Student: The target is a YtkA-like domain-containing protein from Gemmatimonadota: MNPHGRMATLLLLSTLFAGGCRGEMETGDPGLILDLAISPTPPAVGQARLIISLEDSAGAPVDGAEILVEGNMSHAGMAPVVDTALAEGPGRYGIADFRFTMAGDWVLTLRATLPDGRWVQAGKATNVVGDMGGGR
The starting nanobody, numbered straight along its chain, is: QVQLQESGGGLVQPGGSLRLSCAASGSTDNFLIVGWYRQTPGNQRELVATITINGRTSYADSLKGRFTISRENAENTVYLQMNSLKPEDTAIYYCKYLLRDPSGNIVDYWGQGTQVTVSS

Structure prediction before any mutation:
């Protein structure tokens, strides 16, 4: 029997968040800690660089994750902007060309999944400003 | 609920081609990303290719240029075209959808897998 399949029921895992610096809004495996930085800050319409770290509860880097980023605006019915990150070093992942399509308030949802099926998800709000073109 | 059925695997000689299909039953309108994965005995699954709801594709570095992922919205089917196959491509291939359920949670659904065997 293949061990793969309907592992979606693991979404109901009631996890206790250990103390420390972990955000209370993370869901999934409490032993995995996601963090996000966005460059520039604040981002503008157009290209932004996303810098993502994944660590365990001891602070050790966690490699081999698939990381999906879903961007939605808080107020609009726009289609989400979805992209995936590339490995950039121990426990570090990046998206060099994540594209914010409109100015306004966005929520980025990060989902990291490991080959063994462990996962963690976190949300981050950011304001996206209008394009800062080269005027005079 | 979403159920996935892979097909198109089989035995092929090196240098040959196969086209894998992943047919989905149920609504996938809320999908975020769908992908193909492969697994050899004793190893964890590894990513092969993905396509997002925006149509952005991504491939494992070693497979770029030989494999192409595509999605047919009208048929609710995702394909993996595999060209220039090598013995190291022998594996069970799985498709996976990641989507938001009606409660807003991100959930995954896996297919049953299809065997690809490349032998000289």
């Amino acid at each position: 029997m293949n061990p793969h399949g309907r592992m979606a029921t693991l979404l109901l895992l009631s996890t206790l968040f250990a103390g420390g610096c972990r955000g209370e809004m993370e869901t999934g495996d409490p032993g995995l800690i996601l963090d996000l930085a966005i460059s520039p800050t604040p981002p503008a319409v157009g290209q932004a660089r996303l810098i993502i770290s994944l660590e365990d509860s001891a602070g050790a880097p966690v490699d081999g994750a698939e990381i999906l980023v879903e961007g939605n605006m808080s107020h609009a019915g726009m289609a989400p902007v979805v992209d995936t990150a590339l490995a950039e070093g121990p426990g570090r992942y990046g998206i060099a060309d994540f594209r914010f399509t409109m100015a306004g308030d966005w929520v980025l949802t990060l989902r990291a999944t490991l080959p063994d099926g462990r996962w963690v998800q976190a949300g981050k709000a950011t304001n996206v400003v209008g394009d800062m073109g080269g005027g005079r | 609920q979403v159920q996935l059925q892979e097909s198109g695997g089989g035995l092929v000689q090196p240098g040959g081609s196969l086209r894998l299909s992943c047919a989905a039953s149920g609504s996938t309108d809320n999908f975020l990303i769908v992908g193909w994965y492969r697994q050899t005995p004793g190893n964890q699954r590894e990513l092969v290719a993905t396509i997002t709801i925006n149509g952005r594709t991504s491939y494992a570095d070693s497979l770029k240029g030989r494999f192409t992922i595509s999605r047919e919205n009208a048929e609710n089917t995702v394909y993996l075209q595999m060209n220039s196959l090598k013995p190291e491509d022998t594996a069970i291939y799985y498709c996976k959808y990641l989507l938001r359920d009606p409660s807003g949670n991100i959930v995954d659904y896996w297919g049953q897998g299809t065997q690809v065997t490349v032998s000289s």
Every structure and every binding outcome we discuss is computed, not measured.

Student: The first step makes p.Leu32Ile in CDR1 and p.Ile106Leu in CDR3. In the template, the binder's Leu32 rests against the target's Leu68 and Glu70, while Ile106 only grazes Glu70, Thr109, Arg111 and Gln121. Any predicted binding benefit from the pair?

Tutor: None. It's a predicted liability, so the template stays. Ile32 now leans on the target's Val82 instead of Leu68 and Glu70, and Leu106 keeps only light contact with Arg111 and Gln121. Both swaps stay greasy, so the likelier problem is shape, though the two edits can't be separated.

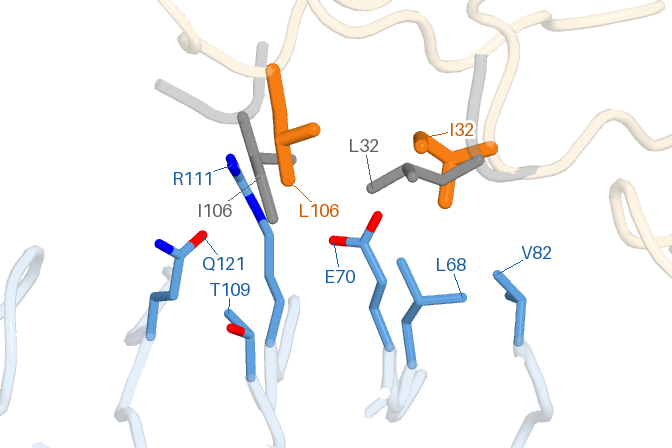
p.Leu32Ile and p.Ile106Leu, old side chains gray and new ones orange, with the target's Leu68, Glu70, Val82, Thr109, Arg111 and Gln121 in blue. In every panel, a dashed line is a polar contact in that particular model; the discussion ignores those that don't recur across predictions.

Student: The next step combines p.Thr52Leu and p.Ile53Val in CDR2 with p.Leu98Ser in CDR3. Thr52 and Ile53 both sit against the target's Val82, and Leu98 just brushes Leu68. A colleague thinks this variant binds more poorly than the template. Is that the prediction?

Tutor: No, it is predicted to bind more strongly, and all three edits carry forward. Leu52 and Val53 still cover Val82, and Ser98 still brushes Leu68. Elsewhere, Ile106 now packs against Leu68 and Thr109, and its backbone hydrogen-bonds to Gln121. Asn54 loses its bonds to the target's backbone at Pro80 and Val82. A greasier Leu52 plausibly suits Val82, but no single edit earns the credit.

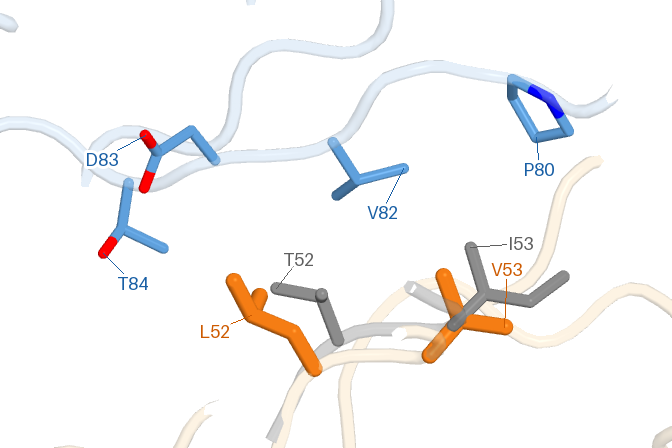
p.Thr52Leu and p.Ile53Val beside the target's Pro80, Val82, Asp83 and Thr84.

Student: Now p.Lys96Tyr and p.Asp108Gln, both in CDR3. Lys96 lies lightly near the target's Glu66, and Asp108 forms a salt bridge with Arg111. Is this a neutral change as far as predicted binding goes?

Tutor: No, it's strongly detrimental by prediction, and the template stands. The variant has no reliable modelled pose, so there are no new contacts to read. A fair inference is charge: Lys96 faces an acid and Asp108 a base, and both replacements are uncharged.

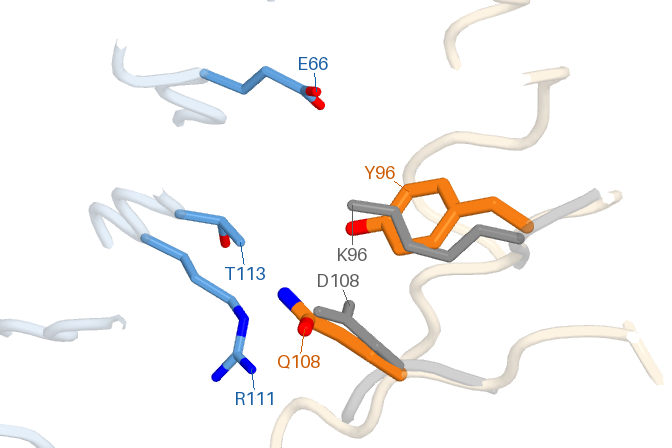
p.Lys96Tyr and p.Asp108Gln, with the variant laid onto the earlier design's pose, near the target's Glu66, Arg111 and Thr113.

Student: This step has p.Leu32Met in CDR1, p.Asn54Asp in CDR2 and p.Arg100Leu in CDR3. Leu32 now covers the target's Leu68, Glu70 and Val82. Asn54 grazes Val82. Arg100 packs against Glu70, forms a salt bridge with it and hydrogen-bonds to Thr109. What happens to predicted binding?

Tutor: It probably deteriorates, and by a lot, so nothing is kept. Again the model settles on no trustworthy pose. Leucine can't replace arginine's charge opposite Glu70, which is a likely part of the loss, but the other two edits may share the blame.

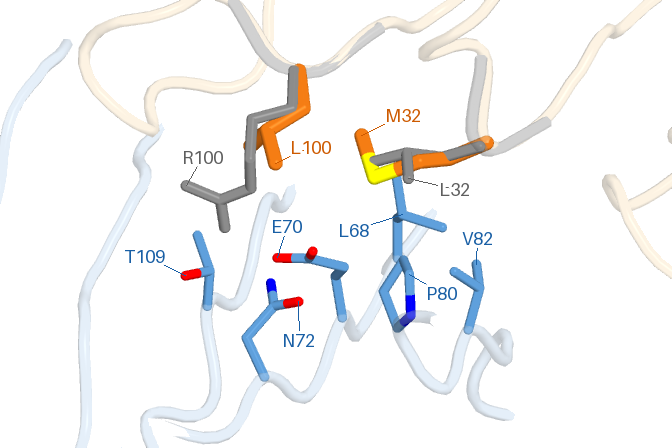
p.Leu32Met and p.Arg100Leu near the target's Leu68, Glu70, Asn72, Pro80, Val82 and Thr109.

Student: Three CDR3 edits come next: p.Ser98Phe, p.Asn105Asp and p.Asp108Ser. Ser98 brushes the target's Leu68, Asn105 brushes Gln121, and Asp108 holds its salt bridge with Arg111. Is the variant predicted to be an improvement on the template?

Tutor: No, a large step backward, and the template is unchanged. The binder sits differently in the model. Phe98 does find Glu66, Leu68 and Thr84, but Asp105 merely skims the target's Gly5 and Ser108 has no steady partner. Serine has no charge to offer Arg111, which may matter. An added aromatic contact evidently doesn't make up for the whole change.

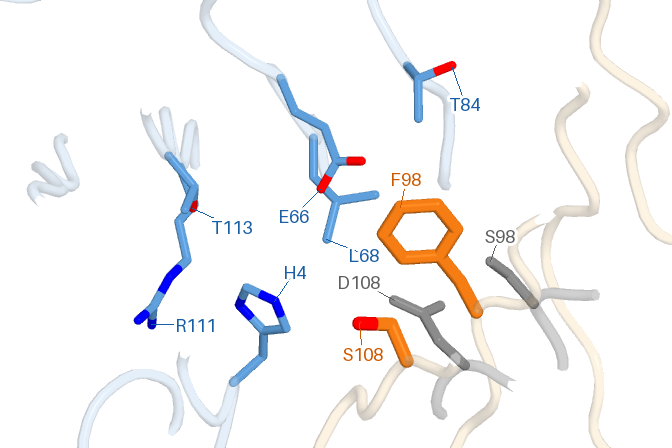
p.Ser98Phe and p.Asp108Ser with the target's His4, Glu66, Leu68, Thr84, Arg111 and Thr113.

Student: In CDR2, p.Arg56Lys and p.Thr57Lys. Arg56 makes a salt bridge with the target's Asp83, while Thr57 has no steady contact. Harmful or helpful to the complex?

Tutor: Helpful, by prediction, and both edits join the template. Lys56 keeps the salt bridge with Asp83, as its positive charge would suggest. Lys57 still touches nothing steadily, and Leu52 now reaches Asp83 as well as Val82. The contacts don't show which lysine helps.

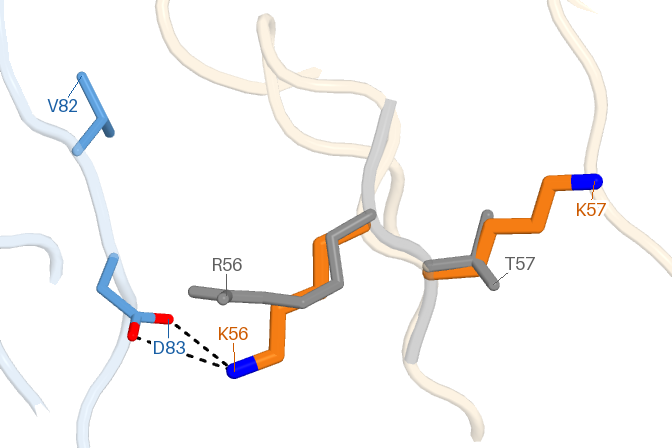
p.Arg56Lys and p.Thr57Lys near the target's Val82 and Asp83.

Student: Next, p.Ile33Gln in CDR1 with p.Asp108Tyr in CDR3. Ile33 packs against the target's Leu68, and Asp108 still pairs with Arg111. Any predicted benefit?

Tutor: No benefit, no harm: the prediction is about level, so the template is retained. Gln33 still rests on Leu68. Tyr108 gives up the salt bridge but packs on Arg111 and Thr113 and hydrogen-bonds to Thr113. Perhaps those contacts offset the lost charge. Arg100 also drops its bond to Thr109, while Asn105 gains contacts with Glu26 and Gln121.

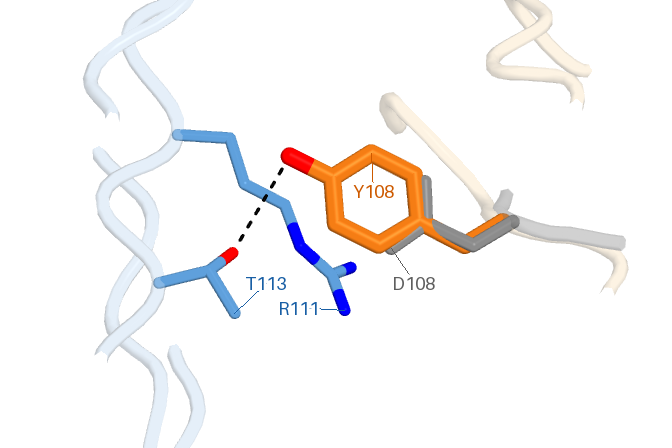
p.Asp108Tyr beside the target's Arg111 and Thr113.

Student: Then p.Asn105Thr and p.Ile106Thr, neighbors in CDR3. Asn105 grazes the target's Gln121. Ile106 packs against Leu68, Thr109 and Arg111, and its backbone bonds to Arg111 and Gln121. Would this variant bind more poorly than the template?

Tutor: Yes, much more poorly, according to the prediction, and the template holds. Thr105 still grazes Gln121. Thr106 keeps the backbone bond to Arg111 and still bonds to Gln121, but no longer packs on Leu68 or Thr109. Threonine is smaller and more polar than isoleucine, so lost greasy cover is the likely reason.

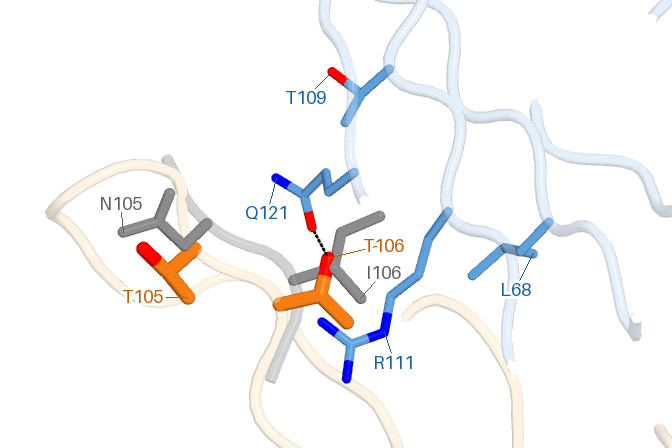
p.Asn105Thr and p.Ile106Thr near the target's Leu68, Thr109, Arg111 and Gln121.

Student: This step pairs p.Leu32Val in CDR1 with p.Asn54Tyr in CDR2. Leu32 covers the target's Leu68, Glu70 and Val82; Asn54 grazes Val82. Is it neutral for predicted binding?

Tutor: No, it's markedly detrimental in the predictions, and neither edit is kept. The modelled pose shifts. Val32 only skims Val82, Tyr54 only skims Pro80, and Leu52 and Val53 both come away from Val82. New salt bridges, Lys56 to the target's Asp97 and Lys96 to Glu66, don't rescue it. Valine is smaller than leucine, so it may fill the site less well, but Tyr54 could equally be responsible.

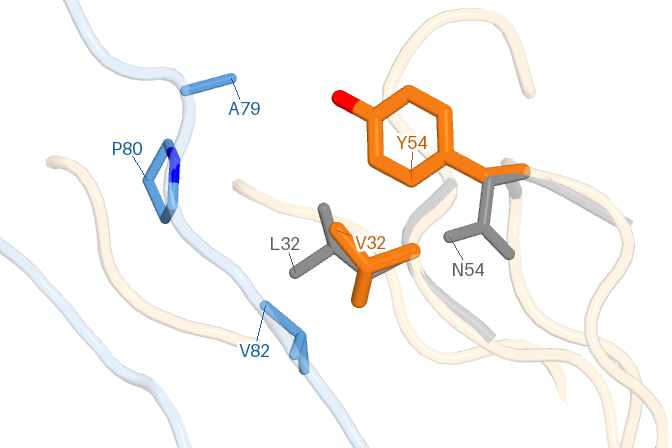
p.Leu32Val and p.Asn54Tyr, with the earlier binder laid onto the new pose, near the target's Ala79, Pro80 and Val82.

Student: Now p.Leu52Phe in CDR2, with p.Asp108Tyr tried again in CDR3. Leu52 packs against the target's Val82 and Asp83, and Asp108 pairs with Arg111. What happens to predicted binding?

Tutor: It probably deteriorates sharply, leaving the template in place. Phe52 touches Val82, Asp83 and also Thr84, and Tyr108 again meets Arg111 and Thr113. But Ile106 leaves Leu68, and Leu47 leaves Glu66. Tyr108 came out level beside Gln33, so suspicion falls on the bulkier Phe52, without proof.

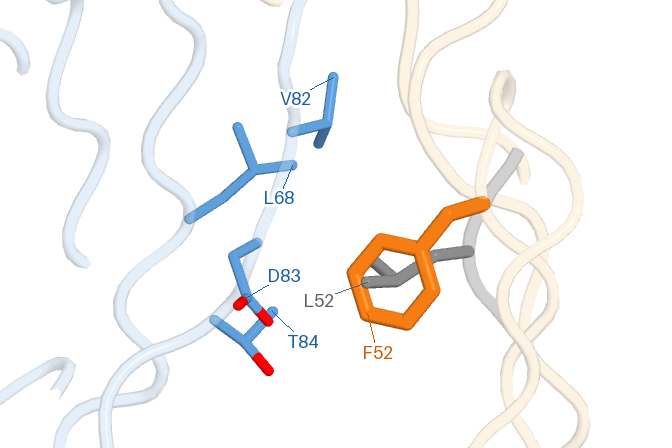
p.Leu52Phe with the target's Leu68, Val82, Asp83 and Thr84.

Student: Two greasy swaps follow: p.Ile33Leu in CDR1 and p.Leu52Ile in CDR2. Ile33 sits on the target's Leu68, Leu52 on Val82 and Asp83. Is the variant predicted to be an improvement?

Tutor: No, roughly equal, so the template doesn't change. Leu33 reaches Glu66 as well as Leu68, and Ile52 keeps both of its contacts. Both swaps preserve greasy character, which fits a level result. Lys96 gains a salt bridge with Glu66, while Arg100 loses its bond to Thr109.

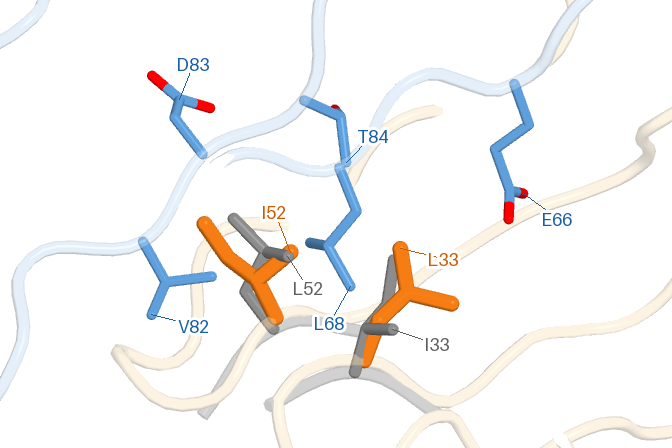
p.Ile33Leu and p.Leu52Ile near the target's Glu66, Leu68, Val82, Asp83 and Thr84.

Student: Next come p.Leu52Phe again, p.Arg100His and p.Ile106Arg. Leu52 covers the target's Val82 and Asp83. Arg100 pairs with Glu70 and bonds to Thr109. Ile106 packs on Leu68, Thr109 and Arg111, with backbone bonds to Arg111 and Gln121. Harmful or helpful?

Tutor: Harmful, and heavily so by prediction; the template remains. No dependable pose emerges, so new contacts can't be described. Arg106 would bring positive charge toward the target's Arg111, a plausible source of trouble, but three edits moved together.

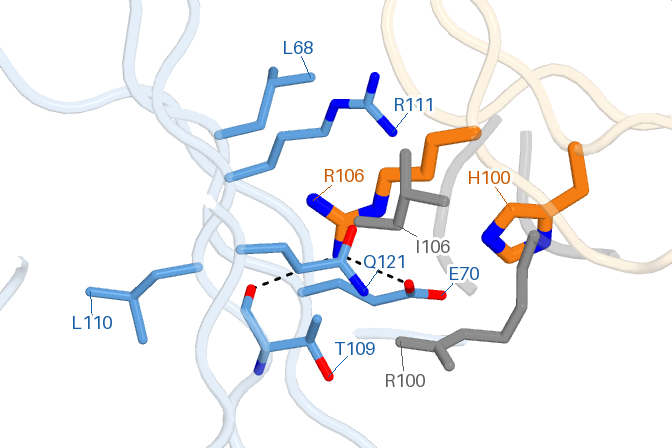
p.Arg100His and p.Ile106Arg near the target's Leu68, Glu70, Thr109, Leu110, Arg111 and Gln121.

Student: Back in CDR3: p.Ser98Asn, p.Asn105Gln and p.Asp108Glu. Ser98 brushes the target's Leu68, Asn105 brushes Gln121, and Asp108 pairs with Arg111. Any predicted binding benefit?

Tutor: None; it's a predicted liability, and the template stays. Yet Asn98 packs on Leu68, Gln105 hydrogen-bonds to Gln121, and Glu108 keeps the salt bridge. The contacts don't explain the loss, a reminder that more of them needn't mean stronger predicted binding.

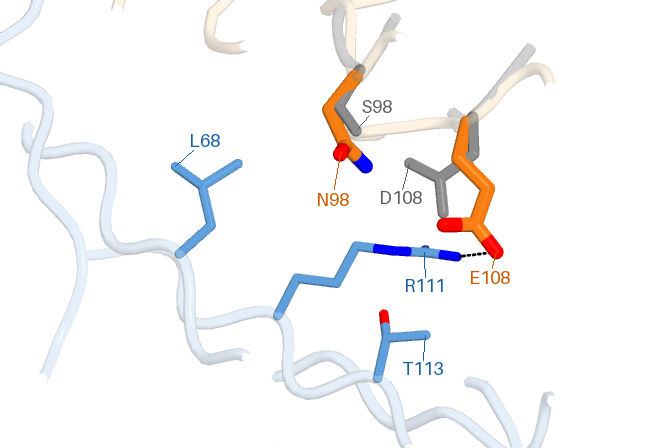
p.Ser98Asn and p.Asp108Glu beside the target's Leu68, Arg111 and Thr113.

Student: This one has p.Leu52Ile and p.Ser58Thr in CDR2, plus p.Pro102Asp in CDR3. Leu52 covers the target's Val82 and Asp83; Ser58 and Pro102 have no steady contact. Does it bind more poorly than the template?

Tutor: Yes, that is the prediction, and no edit is adopted. Ile52 keeps its contacts, Thr58 grazes Thr84, and Asp102 still touches nothing steadily. Ile52 was level beside Leu33, so the other edits may matter, but the contacts don't settle it.

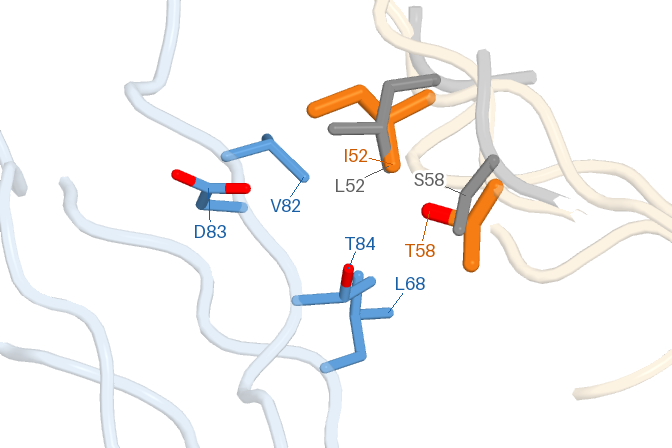
p.Leu52Ile and p.Ser58Thr near the target's Leu68, Val82, Asp83 and Thr84.

Student: And p.Ile33Leu returns, now with p.Asp101Gly in CDR3. Ile33 rests on the target's Leu68; Asp101 has no steady contact. Is this neutral for predicted binding?

Tutor: No, it's beneficial by prediction, and both edits enter the template. Leu33 stays on Leu68, and Gly101 still makes no steady contact. Lys96 gains a salt bridge with Glu66, and Asp108 now packs on Arg111 besides pairing with it. The Lys96 bridge also appeared in weaker variants, so it can't explain the gain alone.

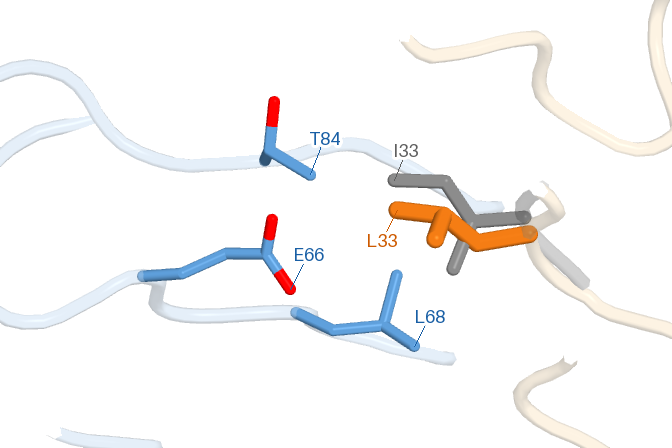
p.Ile33Leu near the target's Glu66, Leu68 and Thr84.

Student: So which design ends up best?

Tutor: This last template, predicted to bind far better than the start. It carries Leu33, Leu52, Val53, Lys56, Lys57, Ser98 and Gly101: QVQLQESGGGLVQPGGSLRLSCAASGSTDNFLLVGWYRQTPGNQRELVATILVNGKKSYADSLKGRFTISRENAENTVYLQMNSLKPEDTAIYYCKYSLRGPSGNIVDYWGQGTQVTVSS

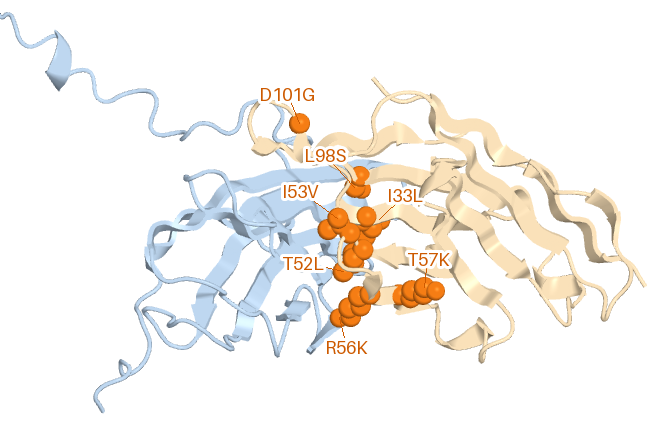
The whole final complex, target pale blue and binder pale orange, with side chains that differ from the start as orange spheres.

Student: What does this target want from a binder?

Tutor: The predictions favor greasy side chains over the target's Leu68 and Val82: leucine at 32, leucine at 52, valine at 53 and isoleucine at 106. Every replacement tried at 32 or 106 came out worse, though always in company. Phenylalanine at 52 fell far behind twice, also in company, while isoleucine there was level once and worse once. Position 33 is more forgiving: glutamine and leucine both held level in pairs.

Around that core, they favor matching charge: Lys56 toward Asp83, Lys96 toward Glu66, Arg100 toward Glu70, and Asp108 toward Arg111. Uncharged replacements at 96 and 100 appeared only in much weaker variants. At 108 the lesson is softer, since tyrosine once held level and glutamate, despite keeping its charge, came in a weaker variant. So avoid stripping these charges, putting polar or charged groups at 106, or adding bulk at 52, and treat each as a computed tendency, because most edits were never tested alone.